A tyrosine on a helix of the target, a eukaryotic peptidylprolyl isomerase, offers a binder both an aromatic ring and a hydroxyl group. It shares the site with a strand aspartate and a nonpolar, proline-rich loop.

Target sequence: MGVQREILRMGNGKDHPKPGDPVELNYTGYLYDESNPDHHKGKEFDSSKRQGPLKATIGTGDVIRGWDEGVPQMTLGEKAILTMSGDYAYGEKGFPGLIPPNASLVFEVELLKIRNQCI

Starting minibinder, 90 residues: DNNTDPYYLFVKLEKGELNDRQILALVKNFIDALENIDEIPFVNPNEMENMIDVLKDLKKKVDKSDKEAVAAIDKALKLAREKLAELEAQ

Predicted starting complex, target first:
Amino acid sequence: MGVQREILRMGNGKDHPKPGDPVELNYTGYLYDESNPDHHKGKEFDSSKRQGPLKATIGTGDVIRGWDEGVPQMTLGEKAILTMSGDYAYGEKGFPGLIPPNASLVFEVELLKIRNQCI
Amino acid sequence: DNNTDPYYLFVKLEKGELNDRQILALVKNFIDALENIDEIPFVNPNEMENMIDVLKDLKKKVDKSDKEAVAAIDKALKLAREKLAELEAQ
């Protein structure tokens, strides 16, 4: 329940985004699949690969709650798995055609930039 | 098959097994989401492009004589493209 983080590649260990910080992220989002030993990655529903890194503001409700709470735990340059329950993602509504109601999600996220700082 | 439960429609979409009634129901859900998009907690350009791709595929699959379904798909495409342009201008 909530959001849980697993580090795949450490960042710099010191610089975290704060609420209100613009960040740049690479990500791939998957539906949660309990049966998949590869971090429970189910069907991919979204990825930054198509249009390049996502620019977002963290901690302000401009992204799903699992990112608002999970990304501030990351340090600059980190790649992590963020696994979140549906209430930390798109909730009861889901996103028609892409994400079913109450779906748990798995994101692979790479924190590329915090404000003007990058690796 | 007349089941239009949103989760069931998602499963049928994944399998490519939607009939025209189910396509219409799914597209009405798309329109509702697009018309109330400020209630969706996170919308980004990649998600809108993916939705547009789904809508284009549904338009290819639907019986073109089903004017209600075709009109619904065209409406959803218009709304989704307008939102994508809005997001890209930010």

All structures and outcomes here were computed and would need testing by experiment. Each round mutated the template, meaning the best design so far, and mutations were carried forward only where stated.

## Round 1: positions 6, 10, 26 and 53

The mutations were P to L at position 6, F to Y at 10, L to E at 26 and D to I at 53. Binder F10 had rested against target L31 and G97 through P100, while D53 paired with target R50. P6 and L26 had grazed target P101 and G97, respectively.

The template was predicted to remain the better binder. The variant could not be placed reliably, so contacts offered no explanation.

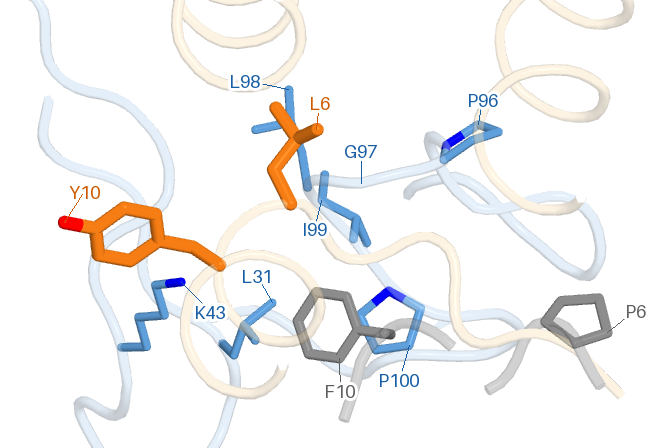
F to Y at position 10 and P to L at 6 are overlaid on the earlier pose, with old side chains gray, new ones orange and target residues, including L31 and P96 through P100, blue. Only one of the repeated predictions is pictured each time, with dashes for its possible hydrogen bonds; only those that persist from model to model count as bonds in the text.

## Round 2: positions 6, 26, 40 and 44

This round combined P to F at position 6, L to H at 26, I to L at 40 and N to Y at 44. The first two sites had made only glancing contact. In the binder's loop, I40 had touched target Y90 and F95, and N44 had hydrogen-bonded to target D46.

Predicted engagement faded. No dependable pose emerged, and no single mutation could be blamed.

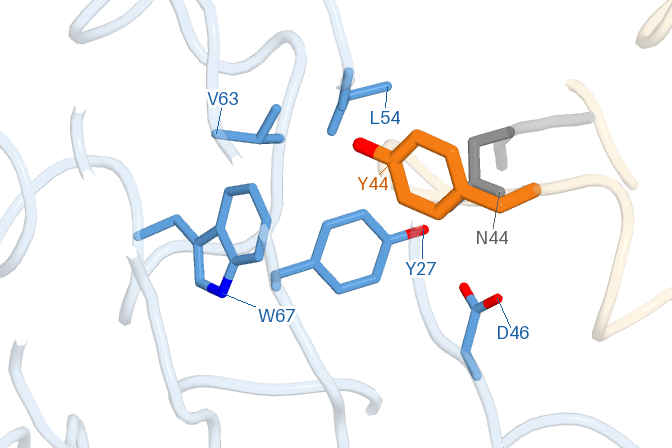
N to Y at position 44 is shown with target Y27, D46, L54, V63 and W67.

## Round 3: position 44

N to S at position 44 shortened the loop residue that bonded to target D46. The variant was computed to be far better and became the template.

Serine kept the bond, and binder N46 switched its hydrogen bonding from target Y27 and S47 to D46. The smaller side chain may have let this segment settle around the aspartate.

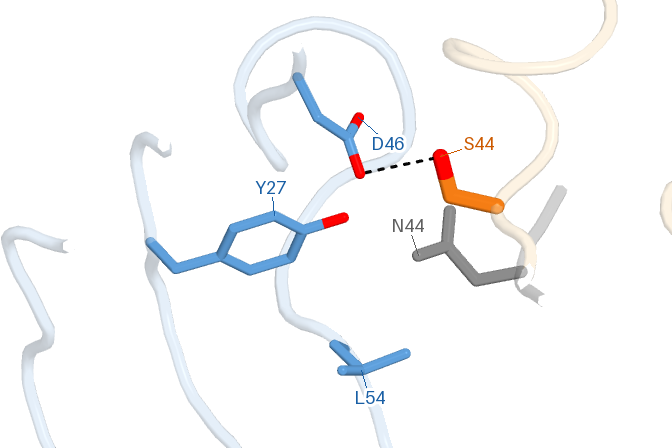
N to S at position 44 is shown with target Y27, D46 and L54.

## Round 4: position 30

F to W at position 30 enlarged a helix 2 residue lying against target P96 and G97. This was predicted to weaken binding greatly.

Tryptophan reached only G97. Binder F10 lost target L31, L13 lost target G97, and N50 lost its bond to the target F45 backbone, suggesting that the bulky ring shifted the wider interface.

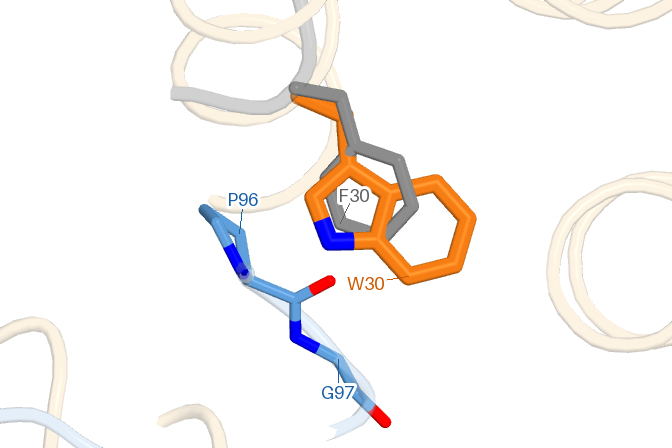
F to W at position 30 appears beside target P96 and G97.

## Round 5: position 47

E to M at position 47 replaced a helix 3 glutamate that hydrogen-bonded to target Y90 and touched D46, F95 and L98. Modelled binding went up sharply, and the variant became the template.

Methionine fitted against all four target residues. Removing a negative charge beside target D46, in otherwise largely nonpolar surroundings, probably outweighed the lost hydrogen bond.

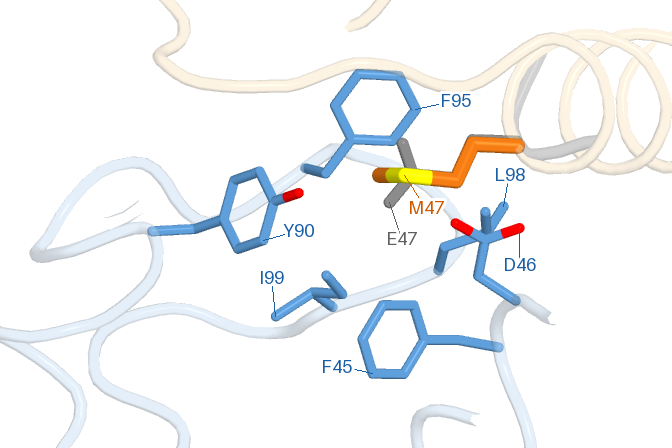
E to M at position 47 is shown among target D46, Y90, F95 and L98.

## Round 6: positions 10, 14, 40 and 45

The mutations were F to L at position 10, E to W at 14, I to V at 40 and P to D at 45. On the target, the phenylalanine had touched L31, G97, L98 and P100, the glutamate K43, the isoleucine Y90 and F95, and the proline Q51.

In predicted binding, the variant fell far short of the template. Binder L10 missed target L31 and L98, and W14 gave up the salt bridge to target K43, although it reached L31. Poorer coverage of the nonpolar loop may have contributed.

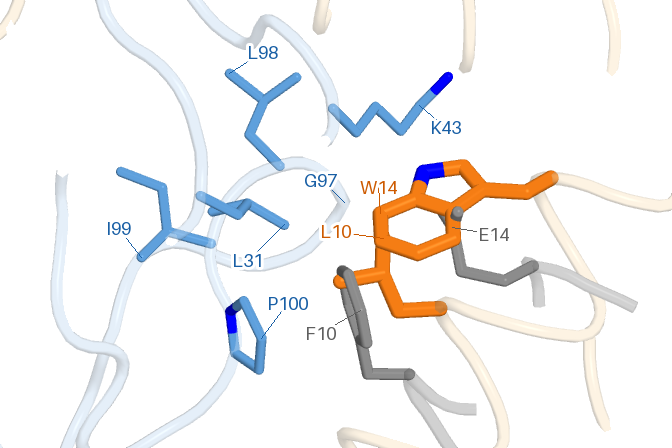
F to L at position 10 and E to W at 14 appear with target L31, K43 and G97 through P100.

## Round 7: positions 6, 40, 50 and 88

This variant carried P to I at position 6, I to V at 40, N to S at 50 and E to R at 88. Binder N50 had bonded to the target F45 backbone and touched L98, and I40 had met target Y90 and F95. The other two were peripheral.

The template was expected to bind better. Binder S50, perhaps too short, lost the backbone bond, and helix 1 lost packing against target L31, G97 and K43. The individual effects could not be separated.

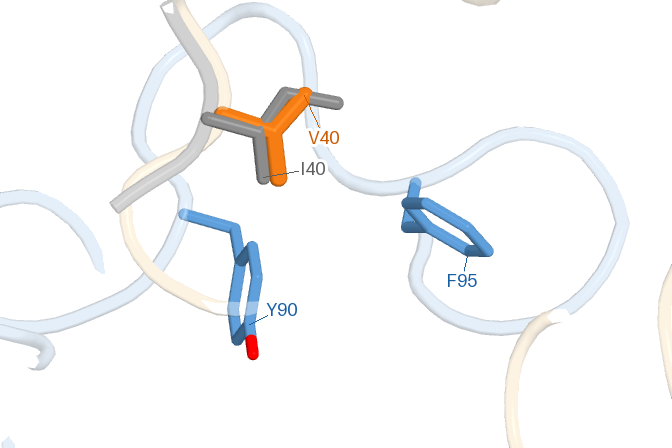
I to V at position 40 is shown with target Y90 and F95.

## Round 8: position 7

Y to L at position 7 removed a helix 1 ring resting on target P100 and P101. Predicted engagement remained steady. Leucine kept only P101, suggesting that the ring was dispensable.

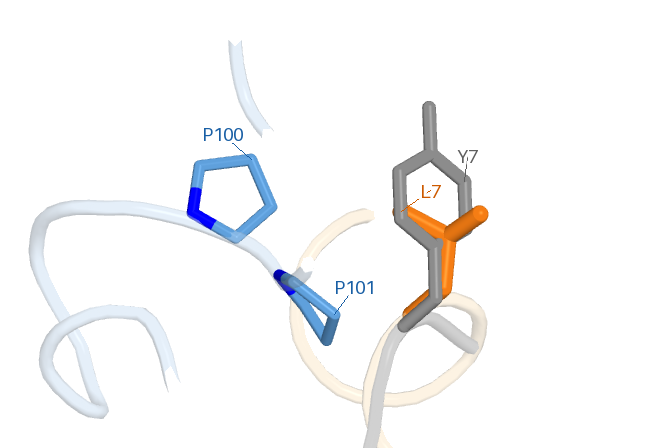
Y to L at position 7 appears beside target P100 and P101.

## Round 9: positions 29, 30, 41 and 49

The mutations were N to Y at position 29, F to Y at 30, P to E at 41 and E to Y at 49. The first two sites had covered target P96, with F30 also reaching G97. Binder P41 had touched target I64, and E49 had paired with target R50.

The computed result was worse than the template. Packing persisted, but the salt bridge disappeared and binder E41 put a charge against nonpolar target V63 and I64. Either could have been costly.

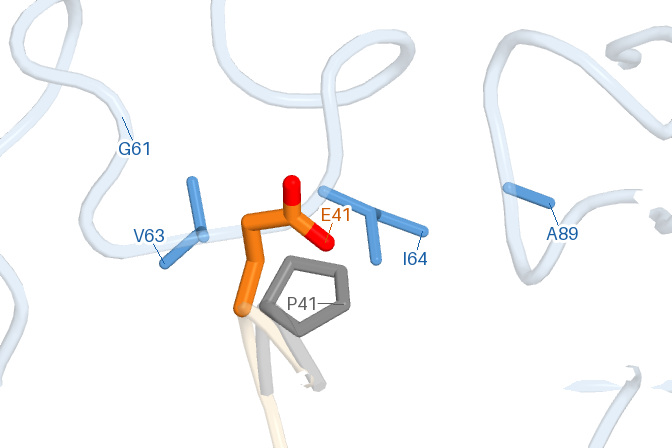
P to E at position 41 is shown with target G61, V63 and I64.

## Round 10: position 47

M to F at position 47 put a ring where methionine had met target D46, Y90, F95 and L98. Binding was predicted to weaken greatly.

Phenylalanine kept those partners and added target F45 and I99, so lost contacts were not the explanation. The pocket may suit a flexible chain better than a rigid ring.

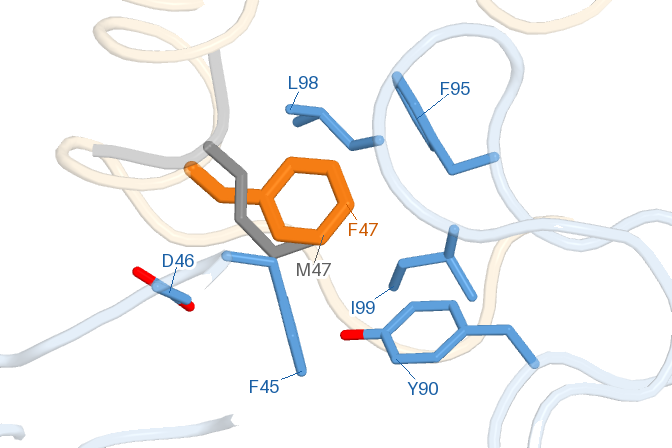
M to F at position 47 appears among target F45, D46, Y90, F95, L98 and I99.

## Round 11: positions 13, 39, 42 and 46

This round combined L to N at position 13, E to K at 39, F to P at 42 and N to Y at 46. On the target, the leucine had touched G97, the glutamate had skimmed K93, the phenylalanine had covered L54 and V63, and the asparagine had bonded to D46.

Modelled binding dropped steeply. Binder P42 lost target L54, N13 and K39 made no lasting contact, and Y46 bonded to target E44 instead. Reduced nonpolar packing was a plausible cause.

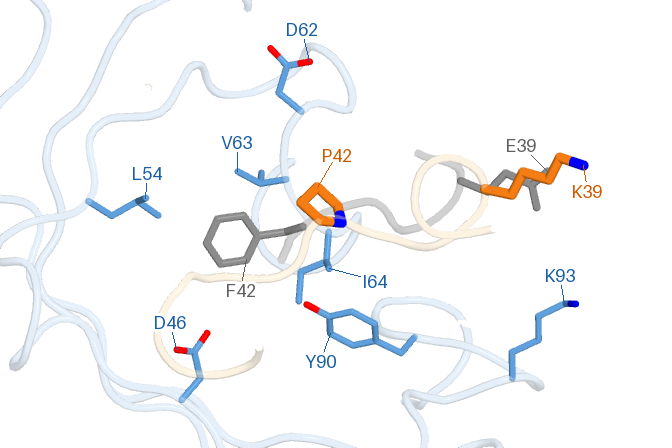
F to P at position 42 and E to K at 39 appear with target L54, V63, Y90 and K93.

## Round 12: position 50

N to K at position 50 lengthened the helix 3 residue that touched target L98 and bonded to the F45 backbone. Predicted binding paralleled the template's. Lysine preserved both interactions and also lay against F45, apparently with little net benefit.

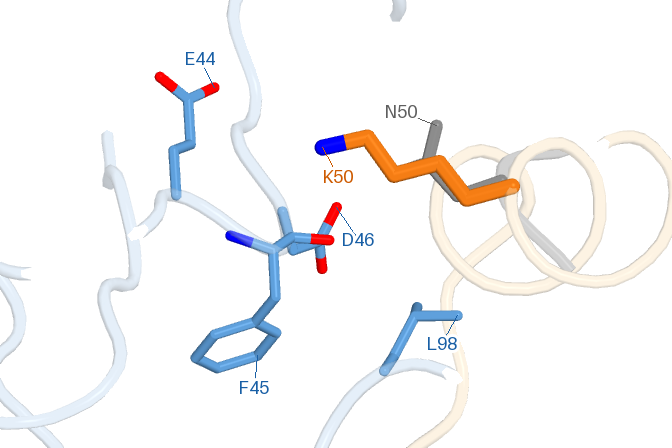
N to K at position 50 is shown with target E44, F45 and L98.

## Round 13: position 14

E to Q at position 14 neutralized helix 1's salt-bridge partner for target K43. The variant was expected to match the template. Glutamine hydrogen-bonded to K43, which seemed an adequate substitute.

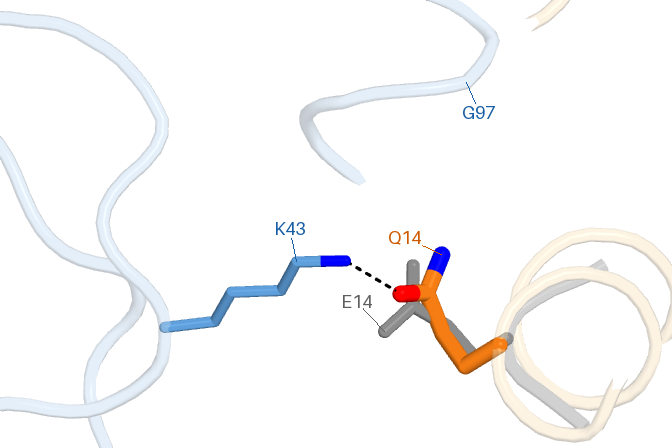
E to Q at position 14 appears with target K43 and G97.

## Round 14: position 42

F to V at position 42 shrank the loop residue lying on target L54 and V63. Predicted engagement faded sharply.

Valine retained target V63 and the bond from its own backbone to target Y90 but, like proline earlier, missed L54. Reaching that leucine probably required a large side chain.

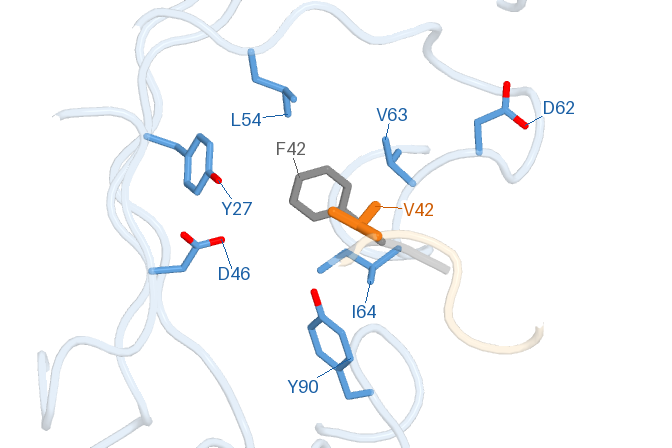
F to V at position 42 is shown with target L54, V63 and Y90.

## Round 15: position 45

P to T at position 45 altered a helix 3 contact with target Q51. The variant was computed to be about equivalent to the template. Threonine only brushed target R50 and Q51, suggesting that close packing here mattered little.

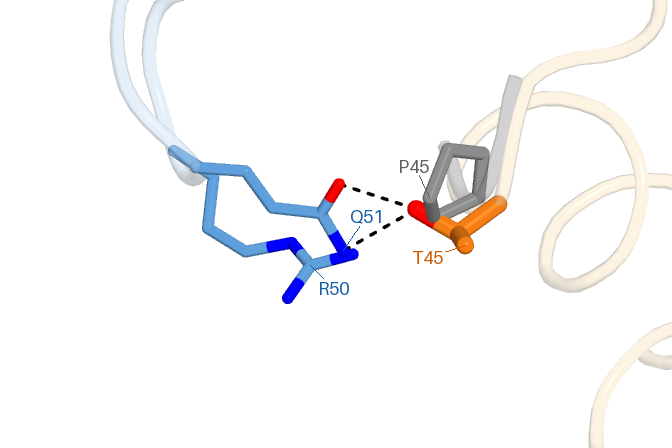
P to T at position 45 appears beside target R50 and Q51.

## Round 16: positions 14, 30, 41 and 50

The mutations were E to Q at position 14, F to M at 30, P to H at 41 and N to K at 50. The old residues' target partners were, in order, K43; P96 and G97; I64; and F45 and L98.

Together they were predicted to strengthen binding, and all four entered the template. Binder H41 bonded to the target G61 backbone and nestled against V63 and I64. Q14 bonded to target K43, M30 kept target P96, and K50 lay on target F45 and L98 without the backbone bond. Since Q14 and K50 had each been neutral alone, H41 or M30 may have supplied the gain, but neither was isolated.

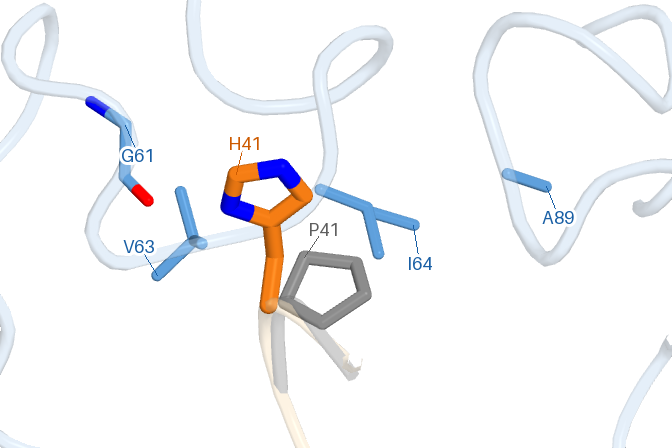
P to H at position 41 is shown with target G61, V63 and I64.

## Round 17: position 46

N to D at position 46 added a charge to a helix 3 residue that hydrogen-bonded to target D46. Modelled binding stayed put.

The new aspartate sat near acidic target E44 and D46 but bonded to the S47 backbone, while binder K50 gained a salt bridge to target E44. These effects may have cancelled.

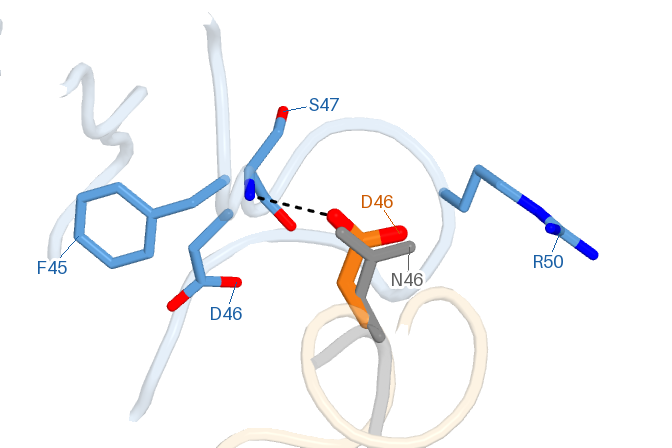
N to D at binder position 46 appears with target F45, D46, S47 and R50.

## What the predictions favored

The best design came from round 16 and was predicted to bind far better than the start. It carried the new residues Q14, M30, H41, S44, M47 and K50, and its interface was modelled with confidence.

Final sequence: DNNTDPYYLFVKLQKGELNDRQILALVKNMIDALENIDEIHFVSPNMMEKMIDVLKDLKKKVDKSDKEAVAAIDKALKLAREKLAELEAQ

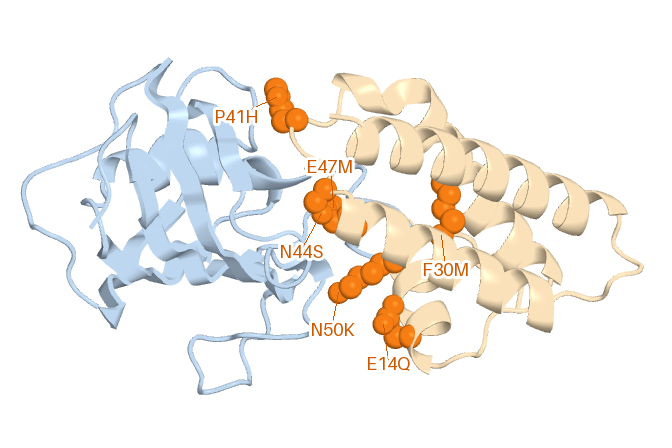
The final complex shows the target in pale blue and the binder in pale orange, with side chains that differ from the start as orange spheres.

The clearest predicted preferences lay in the binder's loop and helix 3: a large aromatic at 42 reaching target L54, a small hydrogen-bonding residue at 44 beside target D46, and a flexible nonpolar chain at 47 against target Y90, F95 and L98. Support for binder F10 and H41 came only from combined mutations. Positions 7, 14, 45, 46 and 50 each tolerated a single substitution.

The predictions argued against shrinking binder position 42, placing glutamate or phenylalanine at 47, or putting tryptophan at 30. They favored side chains that fitted the local space and charge, even when a larger one touched more of the target.